Mutants of a minibinder designed against an Imm8 family immunity protein

The starting design was an 89-residue helical minibinder that lay with its first helix along the Imm8 family immunity protein of Pandoraea sp. ISTKB. All structures and changes in binding described here were computed predictions, not laboratory measurements.

Target sequence: MRAKIKSISNDEFDLESFRPDDPKSFFLTLRMRVGREGTATADDFELLVCSPAWLLKSTWQPTWGRHMLIVQEYDFHEIERFIHEYVDRCEGANWVEVATKLSR

Starting design: MKYLYKLLEILYHYKQYGMNDRVIKELKEFLEELKEAVEKGEVSSKELEKMRNALKRVMREQGSSEILEEILSYVEKALEKRRENGEDN

Helix 1 ran from a target patch formed by F13, F18 and F27, past the target's W54, to the target loop bearing W60. Helix 2 also met that tryptophan, while helix 3 reached target E12. Residues belong to the binder unless identified as the target's, and each mutant was built on and compared with the best design so far.

1. The first mutant combined L8K, H13L and Y17L in helix 1. L8 had rested on target E12 and F13, H13 had hydrogen-bonded to target S58, and Y17 to the backbone of target S58 and W60. It scored far below the start. K8 gained a salt bridge with target E12, but the leucines, though still against target W60, could not hydrogen-bond, which may have outweighed that gain.

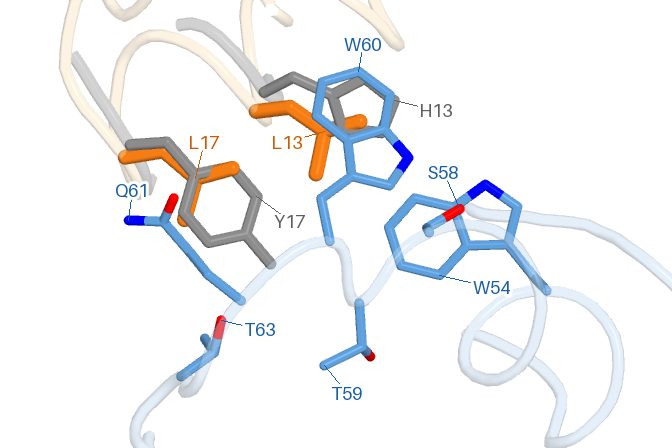
Y17L and H13L near target S58, W60 and Q61, with old side chains gray, new ones orange and target residues blue. Throughout, dashed lines are the polar contacts of just the one model drawn; the text goes by what most predictions agree on, which may be fewer bonds.

2. V23D altered a helix 2 contact with target W60, and A54R a helix 3 residue that grazed target E12. The pair scored below the start. R54 formed salt bridges with target D11 and E12, but D23 drew back from the tryptophan and both hydrogen bonds to target S58 disappeared, possibly cancelling the benefit.

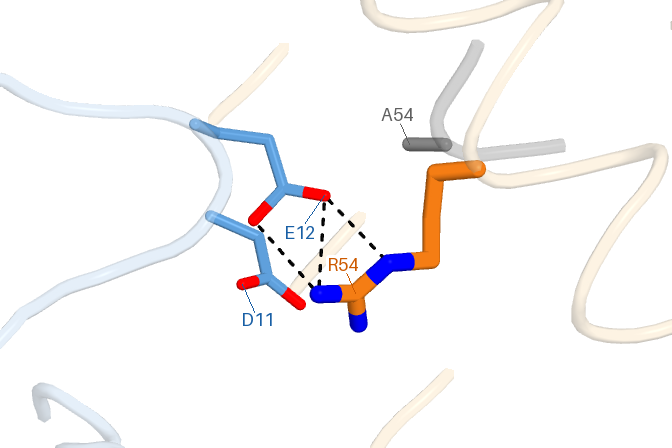
A54R beside target D11 and E12.

3. L4F and Y5D came next. L4 had lain against target E12 and F13, while Y5 touched target F13, F18 and F27 and hydrogen-bonded to the backbone of the last. The mutant scored far below the start, and no reliable binding arrangement was predicted. A charged aspartate probably suited the aromatic patch poorly, although the bulkier F4 may have contributed.

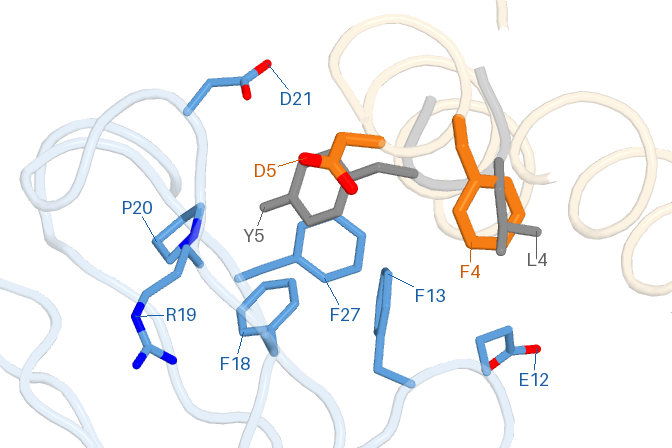
Y5D and L4F near target E12, F13, F18 and F27.

4. Y12M replaced a helix 1 ring lying on target T29, L48 and W54, and N20S shortened a loop residue at the fringe of target W60. This mutant scored above the start and became the best design so far. M12 kept target L48 and W54, S20 stayed peripheral, and Q16 lost its hydrogen bond to target T63. Flexible methionine may have fitted more easily, but the contacts did not explain the gain.

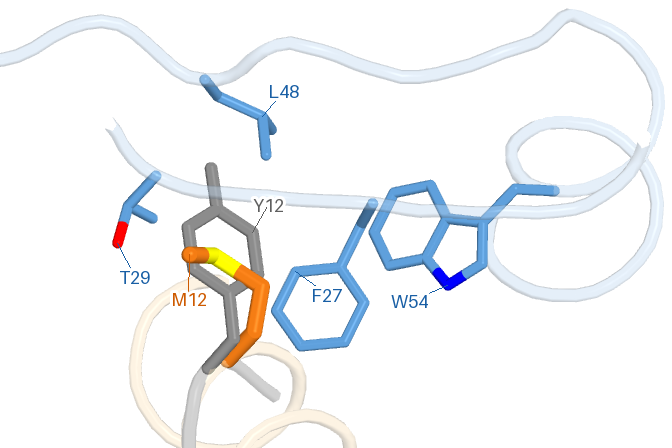
Y12M among target T29, L48 and W54.

5. Y5Q, at the aromatic patch, was paired with R57F in helix 3, where arginine had formed salt bridges with target D11 and E12. The result was far below the best design so far. Q5 lost both the contact and the hydrogen bond with target F27, and F57 made no lasting contact. Either loss could have been responsible.

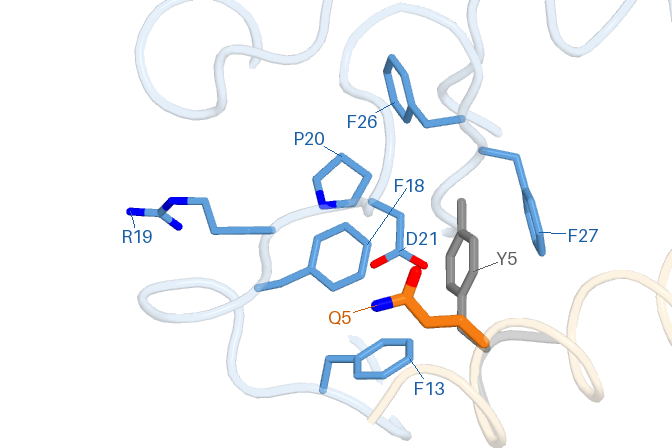
Y5Q near target F13, F18 and F27.

6. Y5N replaced the same tyrosine, while E26R reversed the charge of a helix 2 residue touching target W60. Together they scored far below the best design so far. The model could not place the binder with confidence, plausibly because asparagine was too short and polar for the phenylalanine patch.

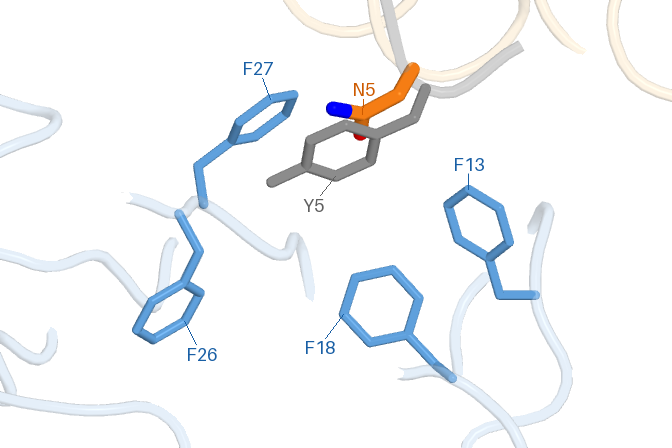
Y5N beside target F13, F18 and F27.

7. Q16R changed a helix 1 residue that skimmed target L48, W54 and S58, and V23Y enlarged the valine against target W60. The mutant scored below the best design so far. R16 only brushed target T63, Y23 did not stay on the target, and E9 lost a salt bridge with target K57. Neither larger side chain seemed to find a useful fit.

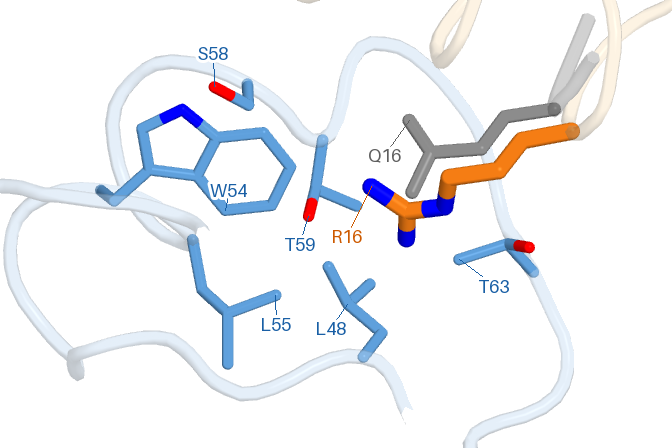
Q16R near target W54, S58 and T63.

8. Y5N was tried with Q16W and R22W, changing the tyrosine on the aromatic patch, the loosely engaged glutamine and a helix 2 contact with target W60. This combination fell far below the best design so far. W16 spread across target W54, S58, T59, T63 and M68, and W22 kept the arginine's contact, but N5 hardly reached the patch. Added bulk elsewhere apparently could not replace the tyrosine.

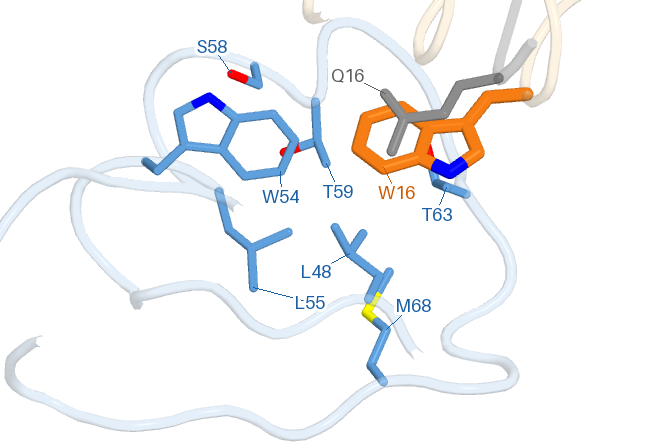
Q16W among target W54, S58, T59, T63 and M68.

9. I10A trimmed a helix 1 residue without a regular target partner, and Q16M replaced the glutamine skimming target W54. The mutant scored above the best design so far, and both mutations were kept. M16 only lightly touched target W54, S58 and T63, while A54 settled against target E12 and E26 loosened from target W60. A flexible nonpolar side chain may have suited position 16, though the contacts offered little explanation.

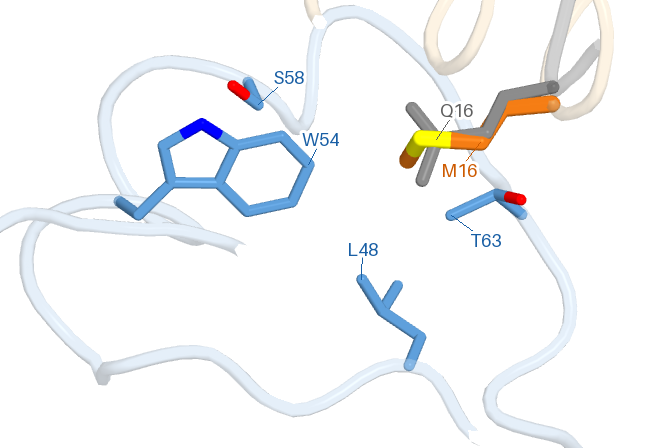
Q16M near target W54, S58 and T63.

10. Y5I and M16T put branched side chains in place of the tyrosine on the patch and the methionine near target W54. They scored far below the best design so far. I5 reached only target F13, without the backbone hydrogen bond, and T16 merely grazed target T63. Hydrophobicity alone seemed insufficient at position 5.

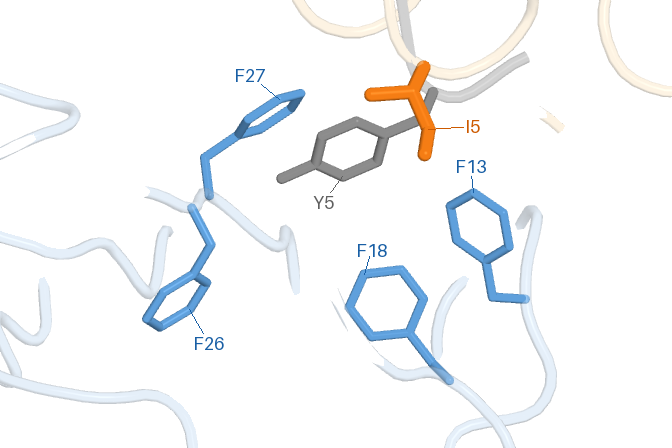
Y5I beside target F13, F18 and F27.

11. L8K was combined with K15E and E26M. L8 had touched target E12, F13 and F27, K15 in helix 1 had formed a salt bridge with target E46, and E26 had brushed target W60. The mutant came in below the best design so far. K8 paired with target E12 but left target F27, and M26 met the tryptophan as V23 lost it. E15 made no lasting contact, probably because target E46 repelled it.

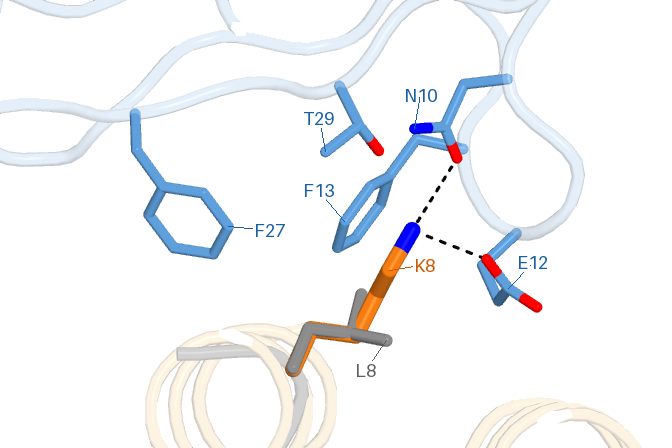
L8K near target N10, E12, F13 and F27.

12. E9Q neutralized a helix 1 residue that lay on target F27 and hydrogen-bonded to target W54, while R22M and E26P altered helix 2 beside target W60. These scored below the best design so far. Q9 and M22 preserved those contacts, but positions 23 and 26 came away from the tryptophan, perhaps because proline distorted the helix.

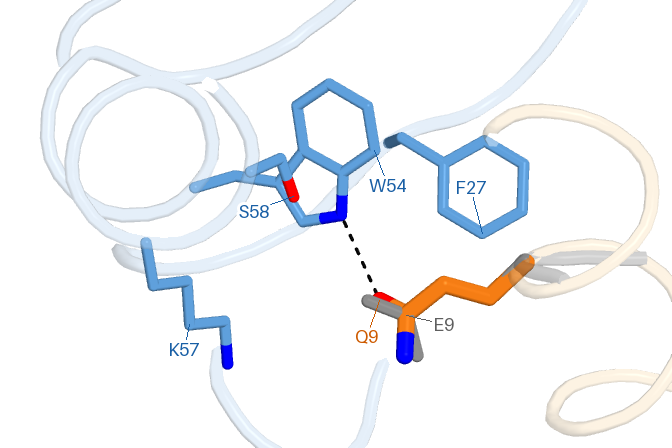
E9Q near target F27, W54 and K57.

13. The next mutant carried L8M, Y17H and E49R. L8 had touched target E12, F13 and F27, Y17 had hydrogen-bonded to the backbone of target S58 and W60, and E49 in helix 3 had no consistent partner. It scored above the best design so far and took its place. M8 retained target E12 and F13, H17 kept the bond to target S58 while lying on target T59 and W60, and R49 stayed unengaged. M12, H13 and M16 gained contacts, suggesting that helix 1 sat more snugly, though no single mutation could be credited.

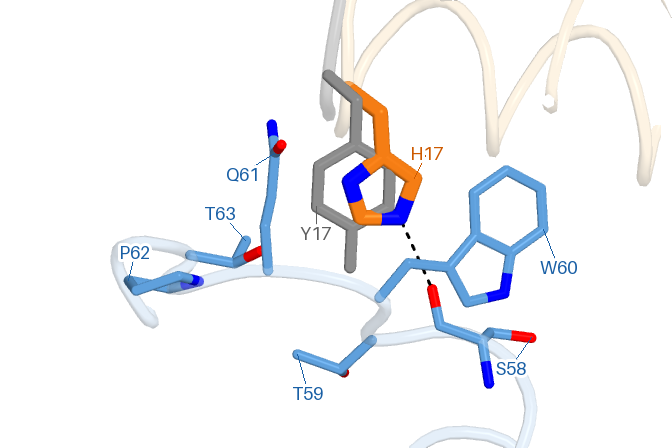
Y17H beside target S58, T59 and W60.

14. Y5H and M8L changed the aromatic patch contacts, and K15L replaced the partner of target E46. The mutant scored far below the best design so far. L8 matched the methionine's contacts, but H5 lost target F18 and the backbone hydrogen bond, and L15 could form no salt bridge. The smaller ring probably lacked tyrosine's reach.

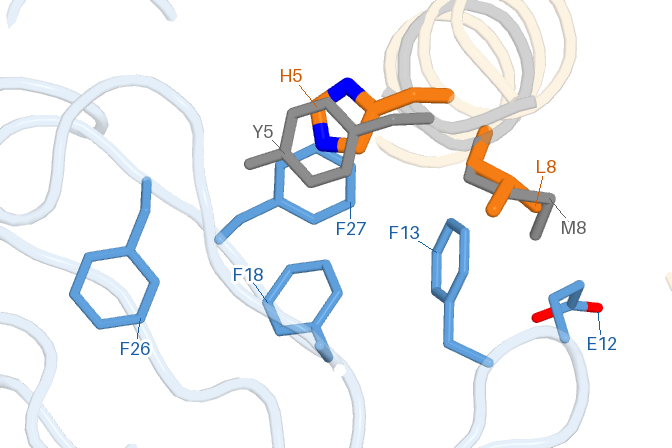
Y5H and M8L near target E12, F13, F18 and F27.

15. M1F, L4A and Y5W changed three residues touching target F13, at the chain's beginning and in helix 1. The trio scored far below the best design so far. F1 kept its contact and W5 covered all three phenylalanines, but the backbone hydrogen bond was gone and A4 scarcely met the target. The missing tyrosine hydroxyl, the lost leucine bulk or both may have mattered.

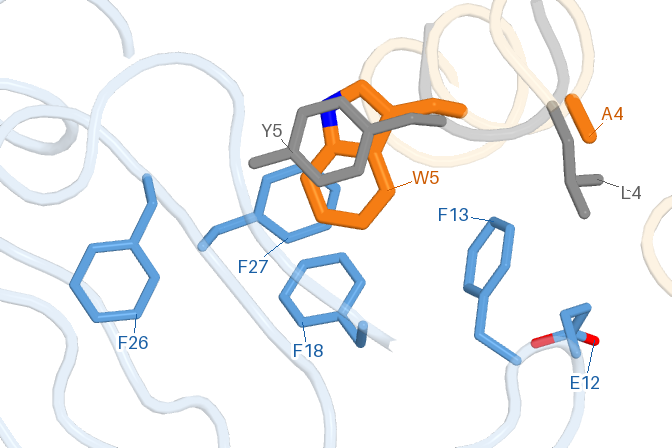
Y5W and L4A near target E12, F13, F18 and F27.

16. M1I replaced the methionine on target F13, and E26L the glutamate at the edge of target W60. This pair scored below the best design so far. Both new residues touched those same partners, but E9 lost its salt bridge with target K57 and H13 its hydrogen bond to target S58. A small shift of helix 1 may have been the cause.

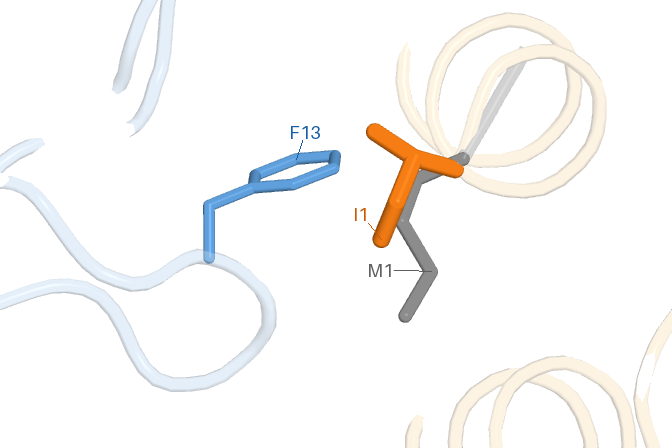
M1I beside target F13.

17. L4P, H13K and E26G replaced, respectively, a contact with target E12 and F13, a hydrogen bond partner of target S58 and a faint contact with target W60. The outcome was far below the best design so far. P4 kept only target F13, K13 lost the hydrogen bond and G26 disengaged, although H17 gained bonds to target Q61. Proline and glycine may also have destabilized their helices.

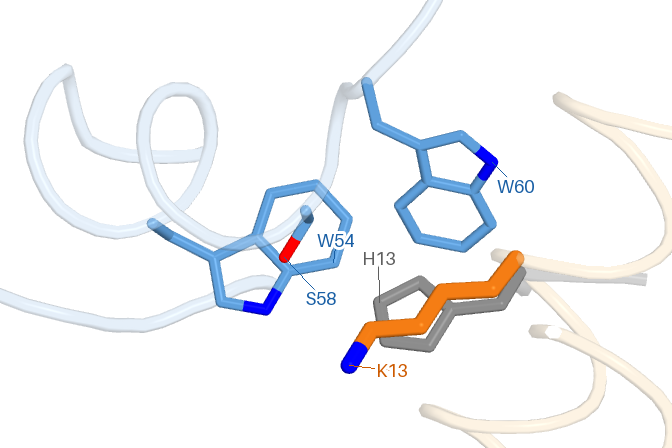
H13K near target W54, S58 and W60.

18. Y5E placed an acid where tyrosine had met the aromatic patch, and K15L again replaced the lysine paired with target E46. The mutant scored far below the best design so far. E5 touched only target F13, which M1 no longer reached, and L15 found no partner. A charge among phenylalanines and a lost salt bridge were both plausible costs.

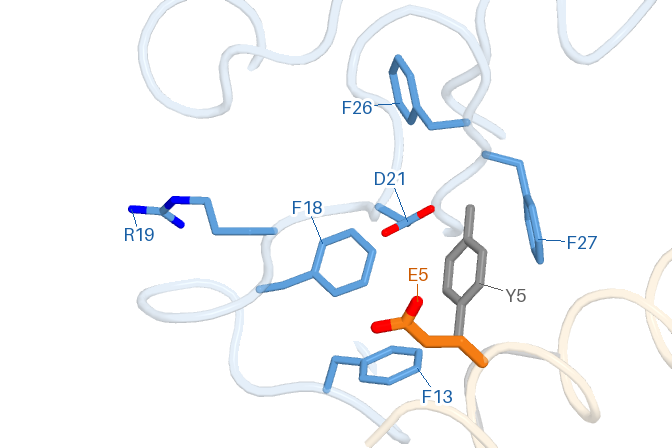
Y5E near target F13, F18 and F27.

19. L4Y and M8R changed two residues lying on target E12 and F13, while R57A removed the arginine bridging target D11 and E12. They scored far below the best design so far. Y4 kept both contacts, but R8 left target F13 and A57 disengaged. A new salt bridge from R8 to target E12 apparently did not make up for these losses.

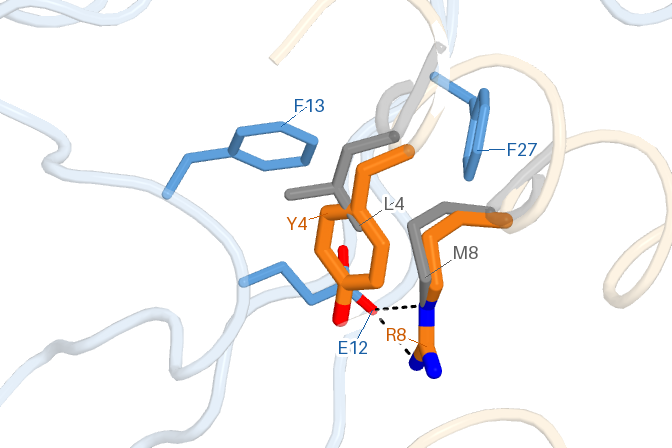
M8R and L4Y near target E12, F13 and F27.

The best design overall was mutant 13, which carried L8M, I10A, Y12M, Q16M, Y17H, N20S and E49R. It scored far above the start, and its interface was predicted with confidence.

Final design: MKYLYKLMEALMHYKMHGMSDRVIKELKEFLEELKEAVEKGEVSSKELRKMRNALKRVMREQGSSEILEEILSYVEKALEKRRENGEDN

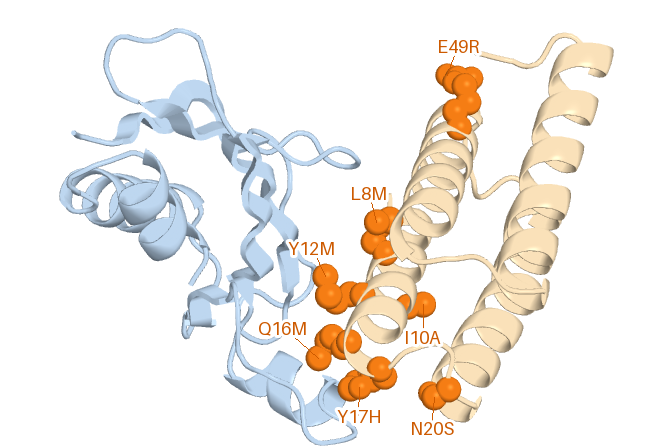
The final complex, with the target pale blue, the binder pale orange and side chains that differ from the start as orange spheres.

The predictions favored, most consistently, tyrosine at position 5, with its ring against target F13, F18 and F27 and a hydrogen bond to the target backbone. Every mutant replacing it scored far lower, although each also carried other mutations. Around it, the favored design had nonpolar M1, L4 and M8 covering target F13, and flexible methionines at 12 and 16 against target W54. Histidines at 13 and 17 hydrogen-bonded to target S58 and joined R22 and V23 around target W60. Complementary charges completed the interface, with E9 facing target K57, K15 facing target E46, and R57 facing target D11 and E12.

The predictions argued against combinations that put a positive charge at 8, replaced H13, K15 or R57, or introduced proline or glycine into the contacting helices. New salt bridges and larger aromatic side chains did not rescue mutants that gave up existing contacts.